Nanobody substitutions against a Bacillales SPOR domain

Target, a SPOR domain-containing protein from Bacillales (possibly one domain of it): MNAYTVMIETTPNKASAKKRFELLKSRHIHSRIATLHLDNQTYYSVQAGPFTQRKEALTQLDAIKKLGIRHAFITRNAQ

Starting nanobody: QVQLVESGGGLVRPGGSLRLSCAASGSSVDFLLMGWYRQAPGKQRELVARIFRAGYIVYADSVKGRFTISRDNAKNAVYLQMNSLKPEDTAVYYCNALQVAPGRETYWGQGTQVTVSS

Folding the sequences together gives this model.
Amino acid sequence: MNAYTVMIETTPNKASAKKRFELLKSRHIHSRIATLHLDNQTYYSVQAGPFTQRKEALTQLDAIKKLGIRHAFITRNAQ
Amino acid sequence: QVQLVESGGGLVRPGGSLRLSCAASGSSVDFLLMGWYRQAPGKQRELVARIFRAGYIVYADSVKGRFTISRDNAKNAVYLQMNSLKPEDTAVYYCNALQVAPGRETYWGQGTQVTVSS
């Protein structure tokens, strides 16, 4: 089963991630903040999904890019 | 299957420069980050530089001001310009990439040798 995640922003700055999350919430775009721990550094990753259908992920990605978040992108499971 | 292939290593005198390149082969996969680690004989692998897709960069303190990382998102490639090389930079340099999806996947290259010697 494929799963798609829209990667919106990944940053060591928690306040920046929270601001992004709140912007998306104000525009009725469901997202979450995940943590990544790499080499003793914490990163905050704002994500939408997972989606089981690529079309859903692409629709969400397009909406996010239209908010000016041009570096957003989709990841998928390795086969 | 994704494979990372490094190039650009070699032998150089102290004060010299090298440019390392790494490109992903296989299916088109968008990585959250790409970077370089290095491992000298008898030592643990250590981060040298990391660059996120959006351009945020991290350097190890020991290389700041001497090394510059960059990436080409369209090519899934990452580069390391290494200037003012010191004998302490001698190591095998490994390309690294991280894909974040349900489940986290990390990819490593096989490494390229950099030797800084008189």

The site is a set of target strands and their adjoining loops. The binder's CDR1 lies against target Met7, Thr10 and Phe73, and CDR2 meets Thr10, Pro12, Leu38, Asp39, Tyr43, His71 and Phe73. CDR3 reaches target Met7, Leu36, Leu38, Arg76 and Asn77, while the binder's framework Tyr37 hydrogen-bonds to target Asp39. Numbering is sequential along each chain, not an antibody scheme. All structures and binding changes here are computed predictions, not observations.

Round 1 changes binder Phe31 to Trp and Leu32 to Gln in CDR1. Phe31 grazes target Phe73, and Leu32 packs against target Met7 and Thr10. Think of the pair as a predicted downgrade to binding. No reliable pose emerges. A polar amide may suit the methionine poorly, or the indole may be too bulky.

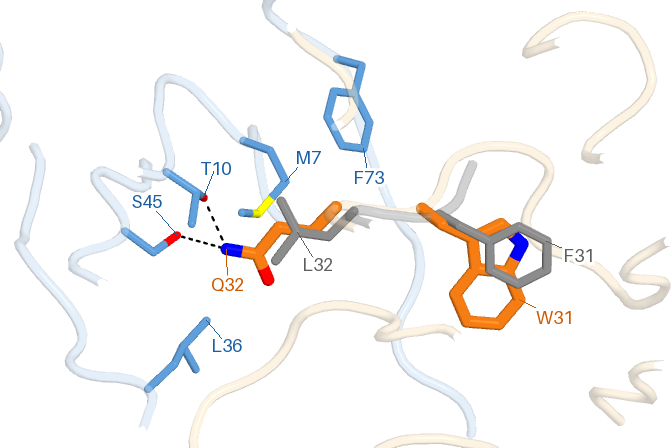
Leu32 to Gln and Phe31 to Trp near target Met7, Thr10 and Phe73, with old side chains gray, new ones orange and target residues blue. Dashes in these pictures mark polar contacts in a single prediction; the text counts only contacts that most of the models share.

Round 2 changes Leu98 to Tyr and Ala101 to Tyr in CDR3. Leu98 rests on target Leu38, and Ala101 skims target Thr5 and Thr75 through Asn77. Flag on this pair: possible affinity loss in the prediction. The variant has no dependable placement, perhaps because the added rings crowd the interface.

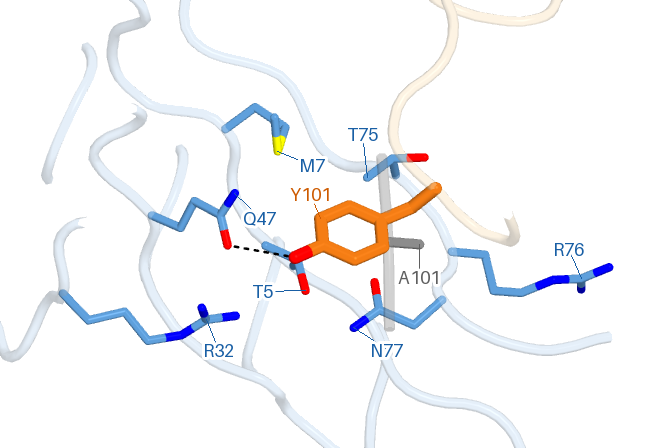
Ala101 to Tyr near target Thr5, Met7, Thr75, Arg76 and Asn77.

Round 3 changes Phe31 to Leu and, in CDR2, Phe52 to Ala. Phe31 brushes target Phe73, while Phe52 packs against target Thr10 and Tyr43. Probably, the pair leaves the binder holding the modelled target less tightly. The pose is uncertain, but removing the ring at 52 plausibly leaves a gap.

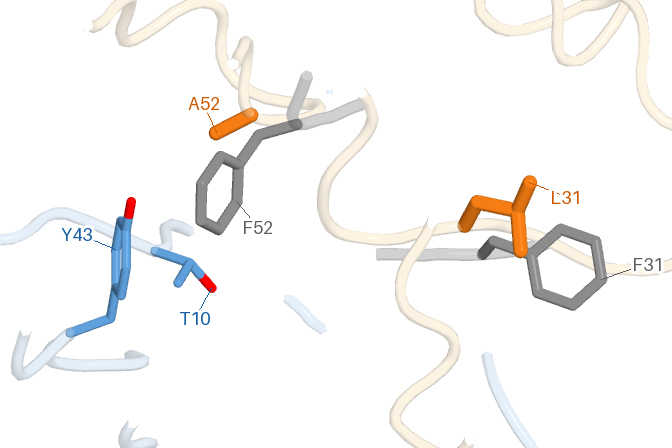
Phe52 to Ala and Phe31 to Leu, with target Thr10 and Tyr43.

Round 4 changes Phe52 to Met and CDR3 Pro102 to Arg. Phe52 covers target Thr10 and Tyr43, and Pro102 sits on target Ala3 and Asn77. The pair renders the binder less potent at binding, as predicted. Again no pose is trustworthy. Methionine may be a poor stand-in for a flat ring, or arginine may not fit at 102.

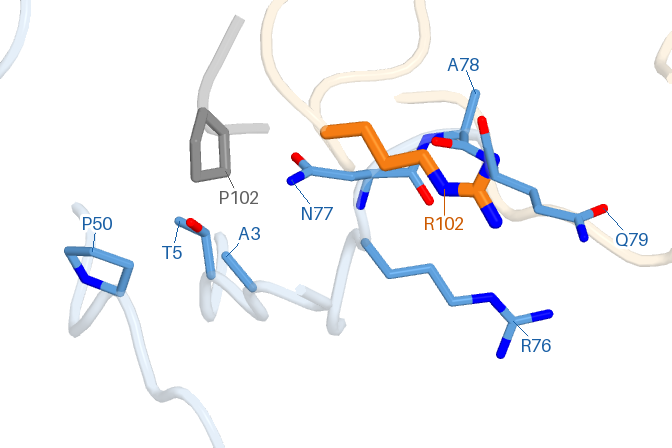
Pro102 to Arg, overlaid on the earlier design's pose, near target Ala3, Thr5 and Asn77.

Round 5 changes Arg104 to Ile and Glu105 to Thr in CDR3. Arg104 lightly touches target His37 and Leu38, and Glu105 grazes target Ala78. Put simply, the binder is expected to stick about as before. Ile104 packs on target Leu36, Thr105 makes no lasting contact, and binder Phe52 leaves target Thr10. The gain and losses may cancel. The starting design remains the current lead.

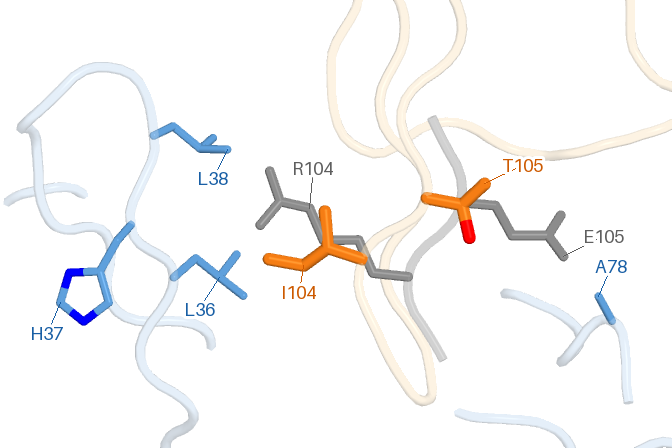
Arg104 to Ile and Glu105 to Thr, with target Leu36, His37, Leu38 and Ala78.

Round 6 changes Tyr56 to Phe and Val58 to Asp in CDR2. Tyr56 lies on target Pro12, and Val58 skims target Tyr43. In predicted binding, the pair presumably makes the binder inferior to the current lead. With no reliable pose, the cause could be either the missing hydroxyl or a new charge beside the target's ring.

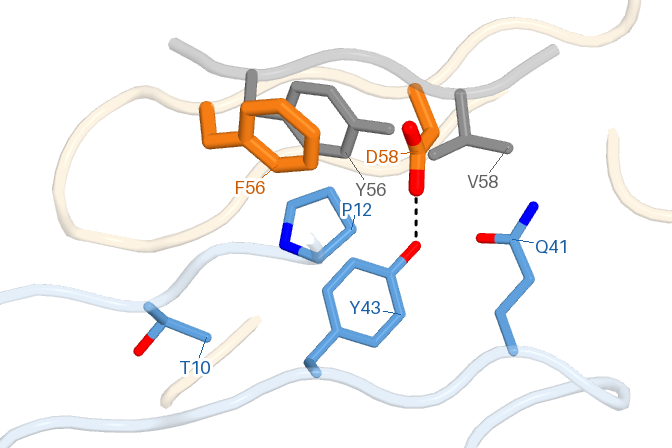
Tyr56 to Phe and Val58 to Asp, with target Thr10, Pro12, Gln41 and Tyr43.

Round 7 changes Pro102 to Gly and Thr106 to Glu in CDR3. Pro102 packs against target Ala3 and Asn77, and Thr106 has no stable contact. Think of the pair as a predicted upgrade to binding. Gly102 only brushes target Thr5 and Asn77, and Glu106 stays unengaged. Elsewhere, the backbone of binder Asp30 hydrogen-bonds to target Thr75, binder Leu33 meets target Leu38, and binder Glu105 meets target Ala78. Glycine's flexibility may let the loop settle, though neither substitution is tested alone. Both enter the current lead.

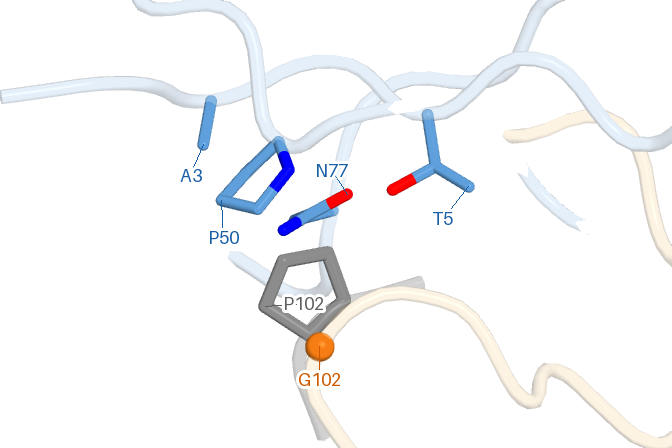
Pro102 to Gly near target Ala3, Thr5, Pro50 and Asn77.

Round 8 changes Gln99 to Asp and Ala101 to Ser in CDR3. Gln99 hydrogen-bonds to the backbone of target Arg76 and rests on target Ala78, while Ala101 packs on target Thr5 and Asn77. Flag on this pair: possible large loss of predicted affinity. Asp99 disengages, Ser101 only skims target Thr75 through Asn77, and the pose shifts, costing binder Asp30 its hold on target Phe73 and Thr75. Aspartate is shorter and lacks glutamine's hydrogen-bond donor, which may contribute.

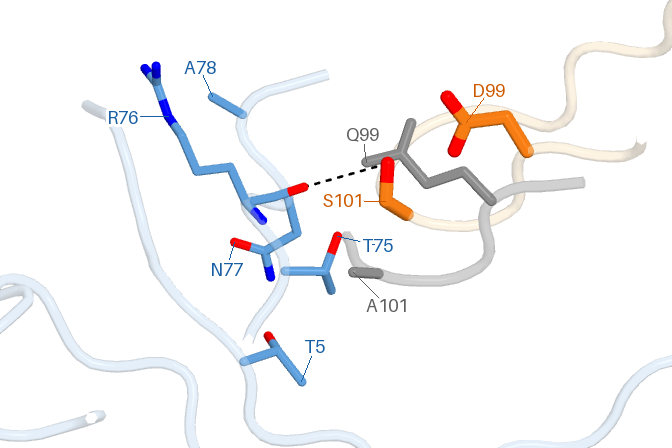
Ala101 to Ser and Gln99 to Asp, with target Thr5 and Thr75 through Ala78.

Round 9 changes CDR1 Phe31 to Arg and CDR2 Arg53 to His. Phe31 grazes target Phe73, and Arg53 packs against it. Probably, going by the prediction, the pair leaves the binder holding the target far more tightly. Both new side chains pack on Phe73, an aromatic ring that can suit arginine's flat, charged tip and histidine's ring alike. Binder Val100 gains a backbone hydrogen bond to target Gln47, binder Ala101 reaches target Met7, and framework Leu47 meets target Asp39. Binder Asp30 releases target Phe73 and Thr75, and binder Leu32 leaves target Thr10. The benefit may come from this wider resettling as much as from either side chain. Both substitutions join the current lead.

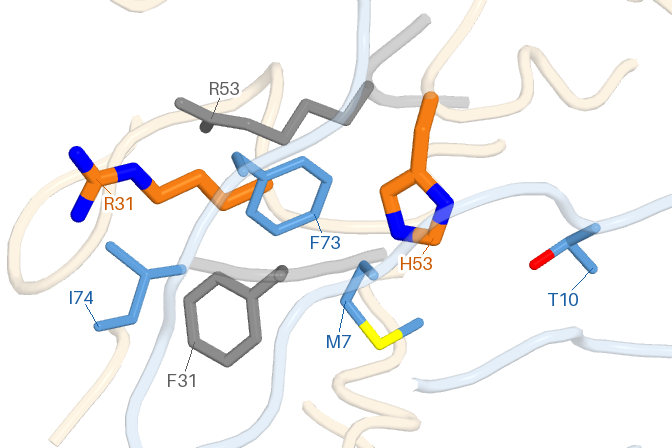
Arg53 to His and Phe31 to Arg, with target Met7, Thr10, Phe73 and Ile74.

Round 10 changes Val58 to Ile and Ala101 to Ser. Val58 brushes target Tyr43. Ala101 now packs on target Thr5 and Met7 and shares a backbone hydrogen bond with target Ala78. The pair renders the binder less potent in computed binding. Ile58 makes only glancing contacts, and Ser101 moves to target Thr75. Despite new contacts with target Tyr43, binder Val100 and Gly102 lose their backbone bonds to target Gln47. A hydroxyl may sit poorly where the methyl fitted, displacing the loop.

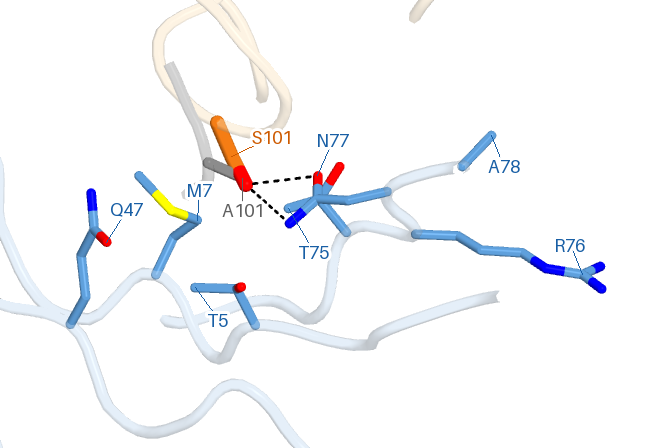
Ala101 to Ser near target Thr5, Met7, Gln47, Thr75 and Ala78.

Round 11 changes CDR2 Ile57 to Thr and Ala101 to Ser. Ile57 has no lasting target contact, and Ala101 sits on target Thr5, Met7 and Ala78. Put simply, the binder is predicted to stick far less tightly. Thr57 stays unengaged, while Ser101 hydrogen-bonds to target Thr75. Binder Gly102 loses its bond to target Gln47, and binder Glu106 approaches the like-charged target Asp39. The serine's new bond apparently does not repay the disturbance, though an indirect effect of Thr57 is possible.

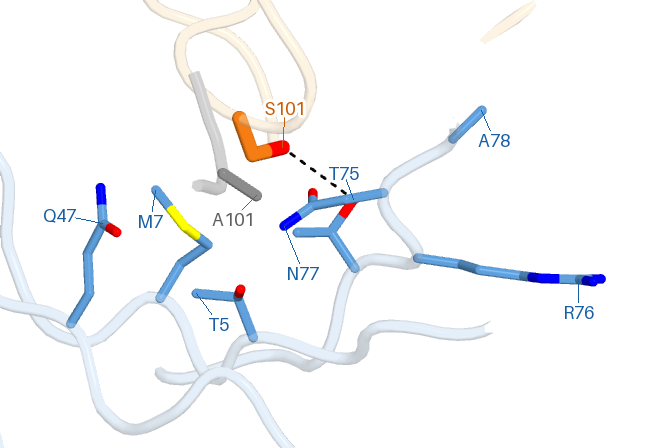
Ala101 to Ser, with target Thr5, Met7, Gln47 and Thr75 through Ala78.

Round 12 changes Phe52 to Ile and CDR3 Gly103 to Leu. Phe52 packs on target Thr10 and Tyr43, and Gly103 skims target Ala78. In terms of modelled binding, the pair presumably makes the binder far inferior to the current lead. No dependable pose results. As with alanine and methionine, the ring at 52 may be missed, though leucine could also restrict CDR3.

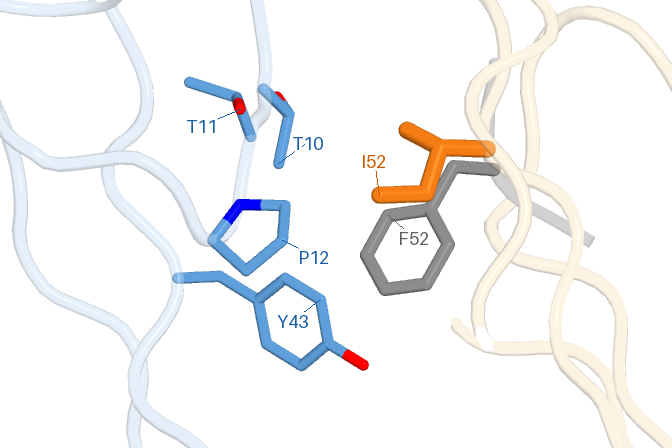
Phe52 to Ile near target Thr10, Thr11, Pro12 and Tyr43.

Round 13 changes Tyr56 to Asn and Ala101 to Ser. Tyr56 rests on target Pro12, and Ala101 engages target Thr5, Met7 and Ala78. Think of the pair as a large predicted downgrade to binding. Asn56 only grazes target Thr10 and Thr11, and Ser101 again moves to target Thr75. The pose shifts and binder Val100 loses its bond to target Gln47. Giving up ring-on-proline packing probably adds to the disruption in CDR3.

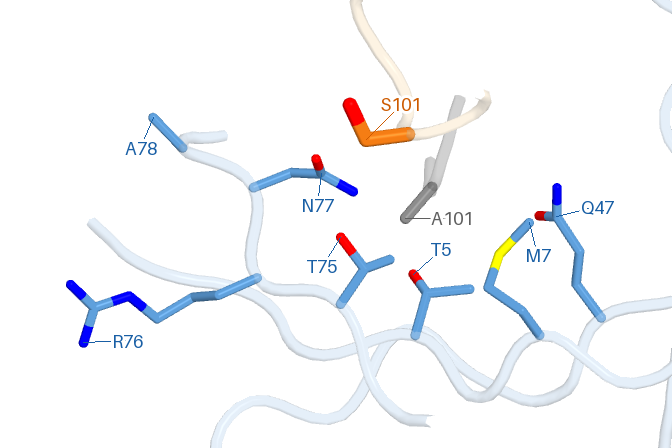
Ala101 to Ser beside target Thr5, Met7, Gln47, Thr75 and Ala78.

Round 14 changes Arg50 to Trp, at the start of CDR2, and Gln99 to His. Arg50 packs on target Leu38, and Gln99 on target Ala78. Flag on this pair: possible steep drop in computed affinity. The variant cannot be placed reliably. Rings may fit poorly where flexible chains lay, and tryptophan removes a positive charge near target Asp39.

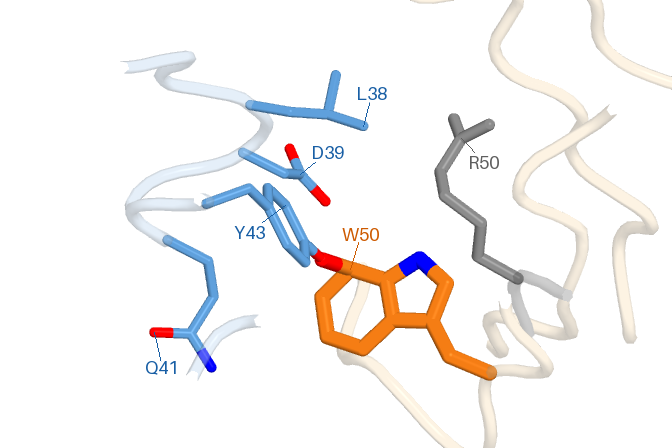
Arg50 to Trp near target Leu38, Asp39, Gln41 and Tyr43.

Round 15 changes Arg31 to Gln and Glu105 to Ile. Arg31 packs on target Phe73. Glu105 lies against target Ala78 and Gln79 and hydrogen-bonds to the latter's backbone. Probably, the pair leaves the binder holding the modelled target less tightly. Gln31 keeps Phe73 and adds a hydrogen bond to target Thr75, while Ile105 keeps only Ala78. The lost bond to Gln79, or the lost positive charge beside Phe73, may outweigh that addition.

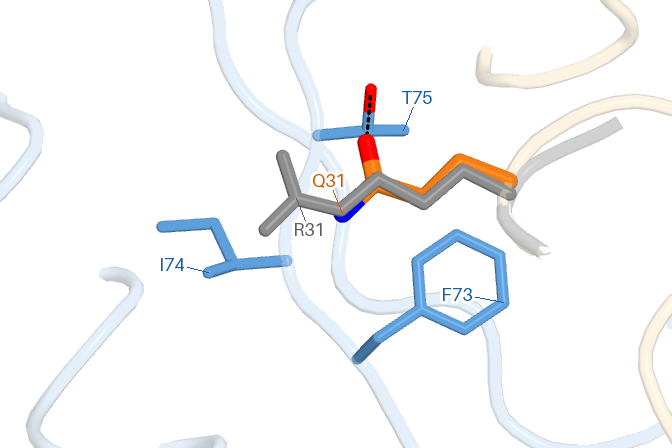
Arg31 to Gln, with target Phe73, Ile74 and Thr75.

Round 16 changes Leu98 to Gly and Glu105 to Gln. Leu98 packs on target Leu38, and Glu105 holds target Ala78 and Gln79. The pair renders the binder far less potent in predicted binding. Gly98 scarcely reaches Leu38, Gln105 disengages, and the pose shifts, taking binder Gln99 off target Ala78 and binder Ala101 off target Thr5. CDR3 probably suffers from losing a hydrophobic support and a polar one together.

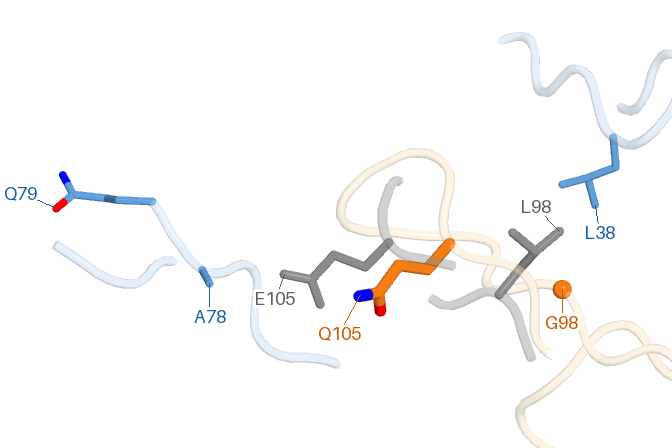
Glu105 to Gln and Leu98 to Gly, with target Leu38, Ala78 and Gln79.

The best design is the lead from round 9, carrying Phe31 to Arg, Arg53 to His, Pro102 to Gly and Thr106 to Glu. It is predicted to bind far better than the start, with a confidently modelled interface.

Final nanobody: QVQLVESGGGLVRPGGSLRLSCAASGSSVDRLLMGWYRQAPGKQRELVARIFHAGYIVYADSVKGRFTISRDNAKNAVYLQMNSLKPEDTAVYYCNALQVAGGREEYWGQGTQVTVSS

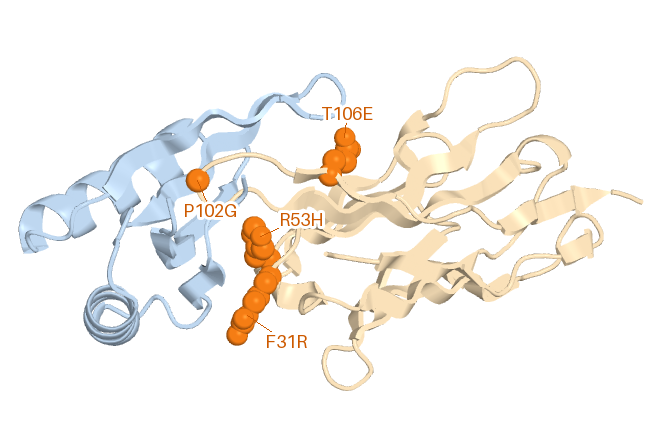
The whole final complex, with the target pale blue, the binder pale orange and side chains that differ from the start as orange spheres.

The predictions favor a binder that flanks target Phe73 with Arg31 and His53, and keeps aromatic Phe52 on target Thr10 and Tyr43 and Tyr56 on target Pro12. Target Leu38 is covered by binder Leu98 and Arg50, and target Asp39 by framework Tyr37 and Leu47. In CDR3, they favor a close backbone approach: Val100 and flexible Gly102 bond to target Gln47, while small, nonpolar Ala101 sits on target Thr5 and Met7 and bonds to Ala78. Binder Gln99, Arg104 and Glu105 add contacts with target Ala78, Leu36 and Gln79, respectively.

The predictions disfavor serine or tyrosine at binder position 101, loss of the ring at 52, and the replacements tried at 32, 50, 56, 58, 98 and 99. Once Glu105 engages the target, they also favor keeping it. Every substitution comes paired with another, so these preferences are inferences, best supported where a pattern recurs, as at 52 and 101.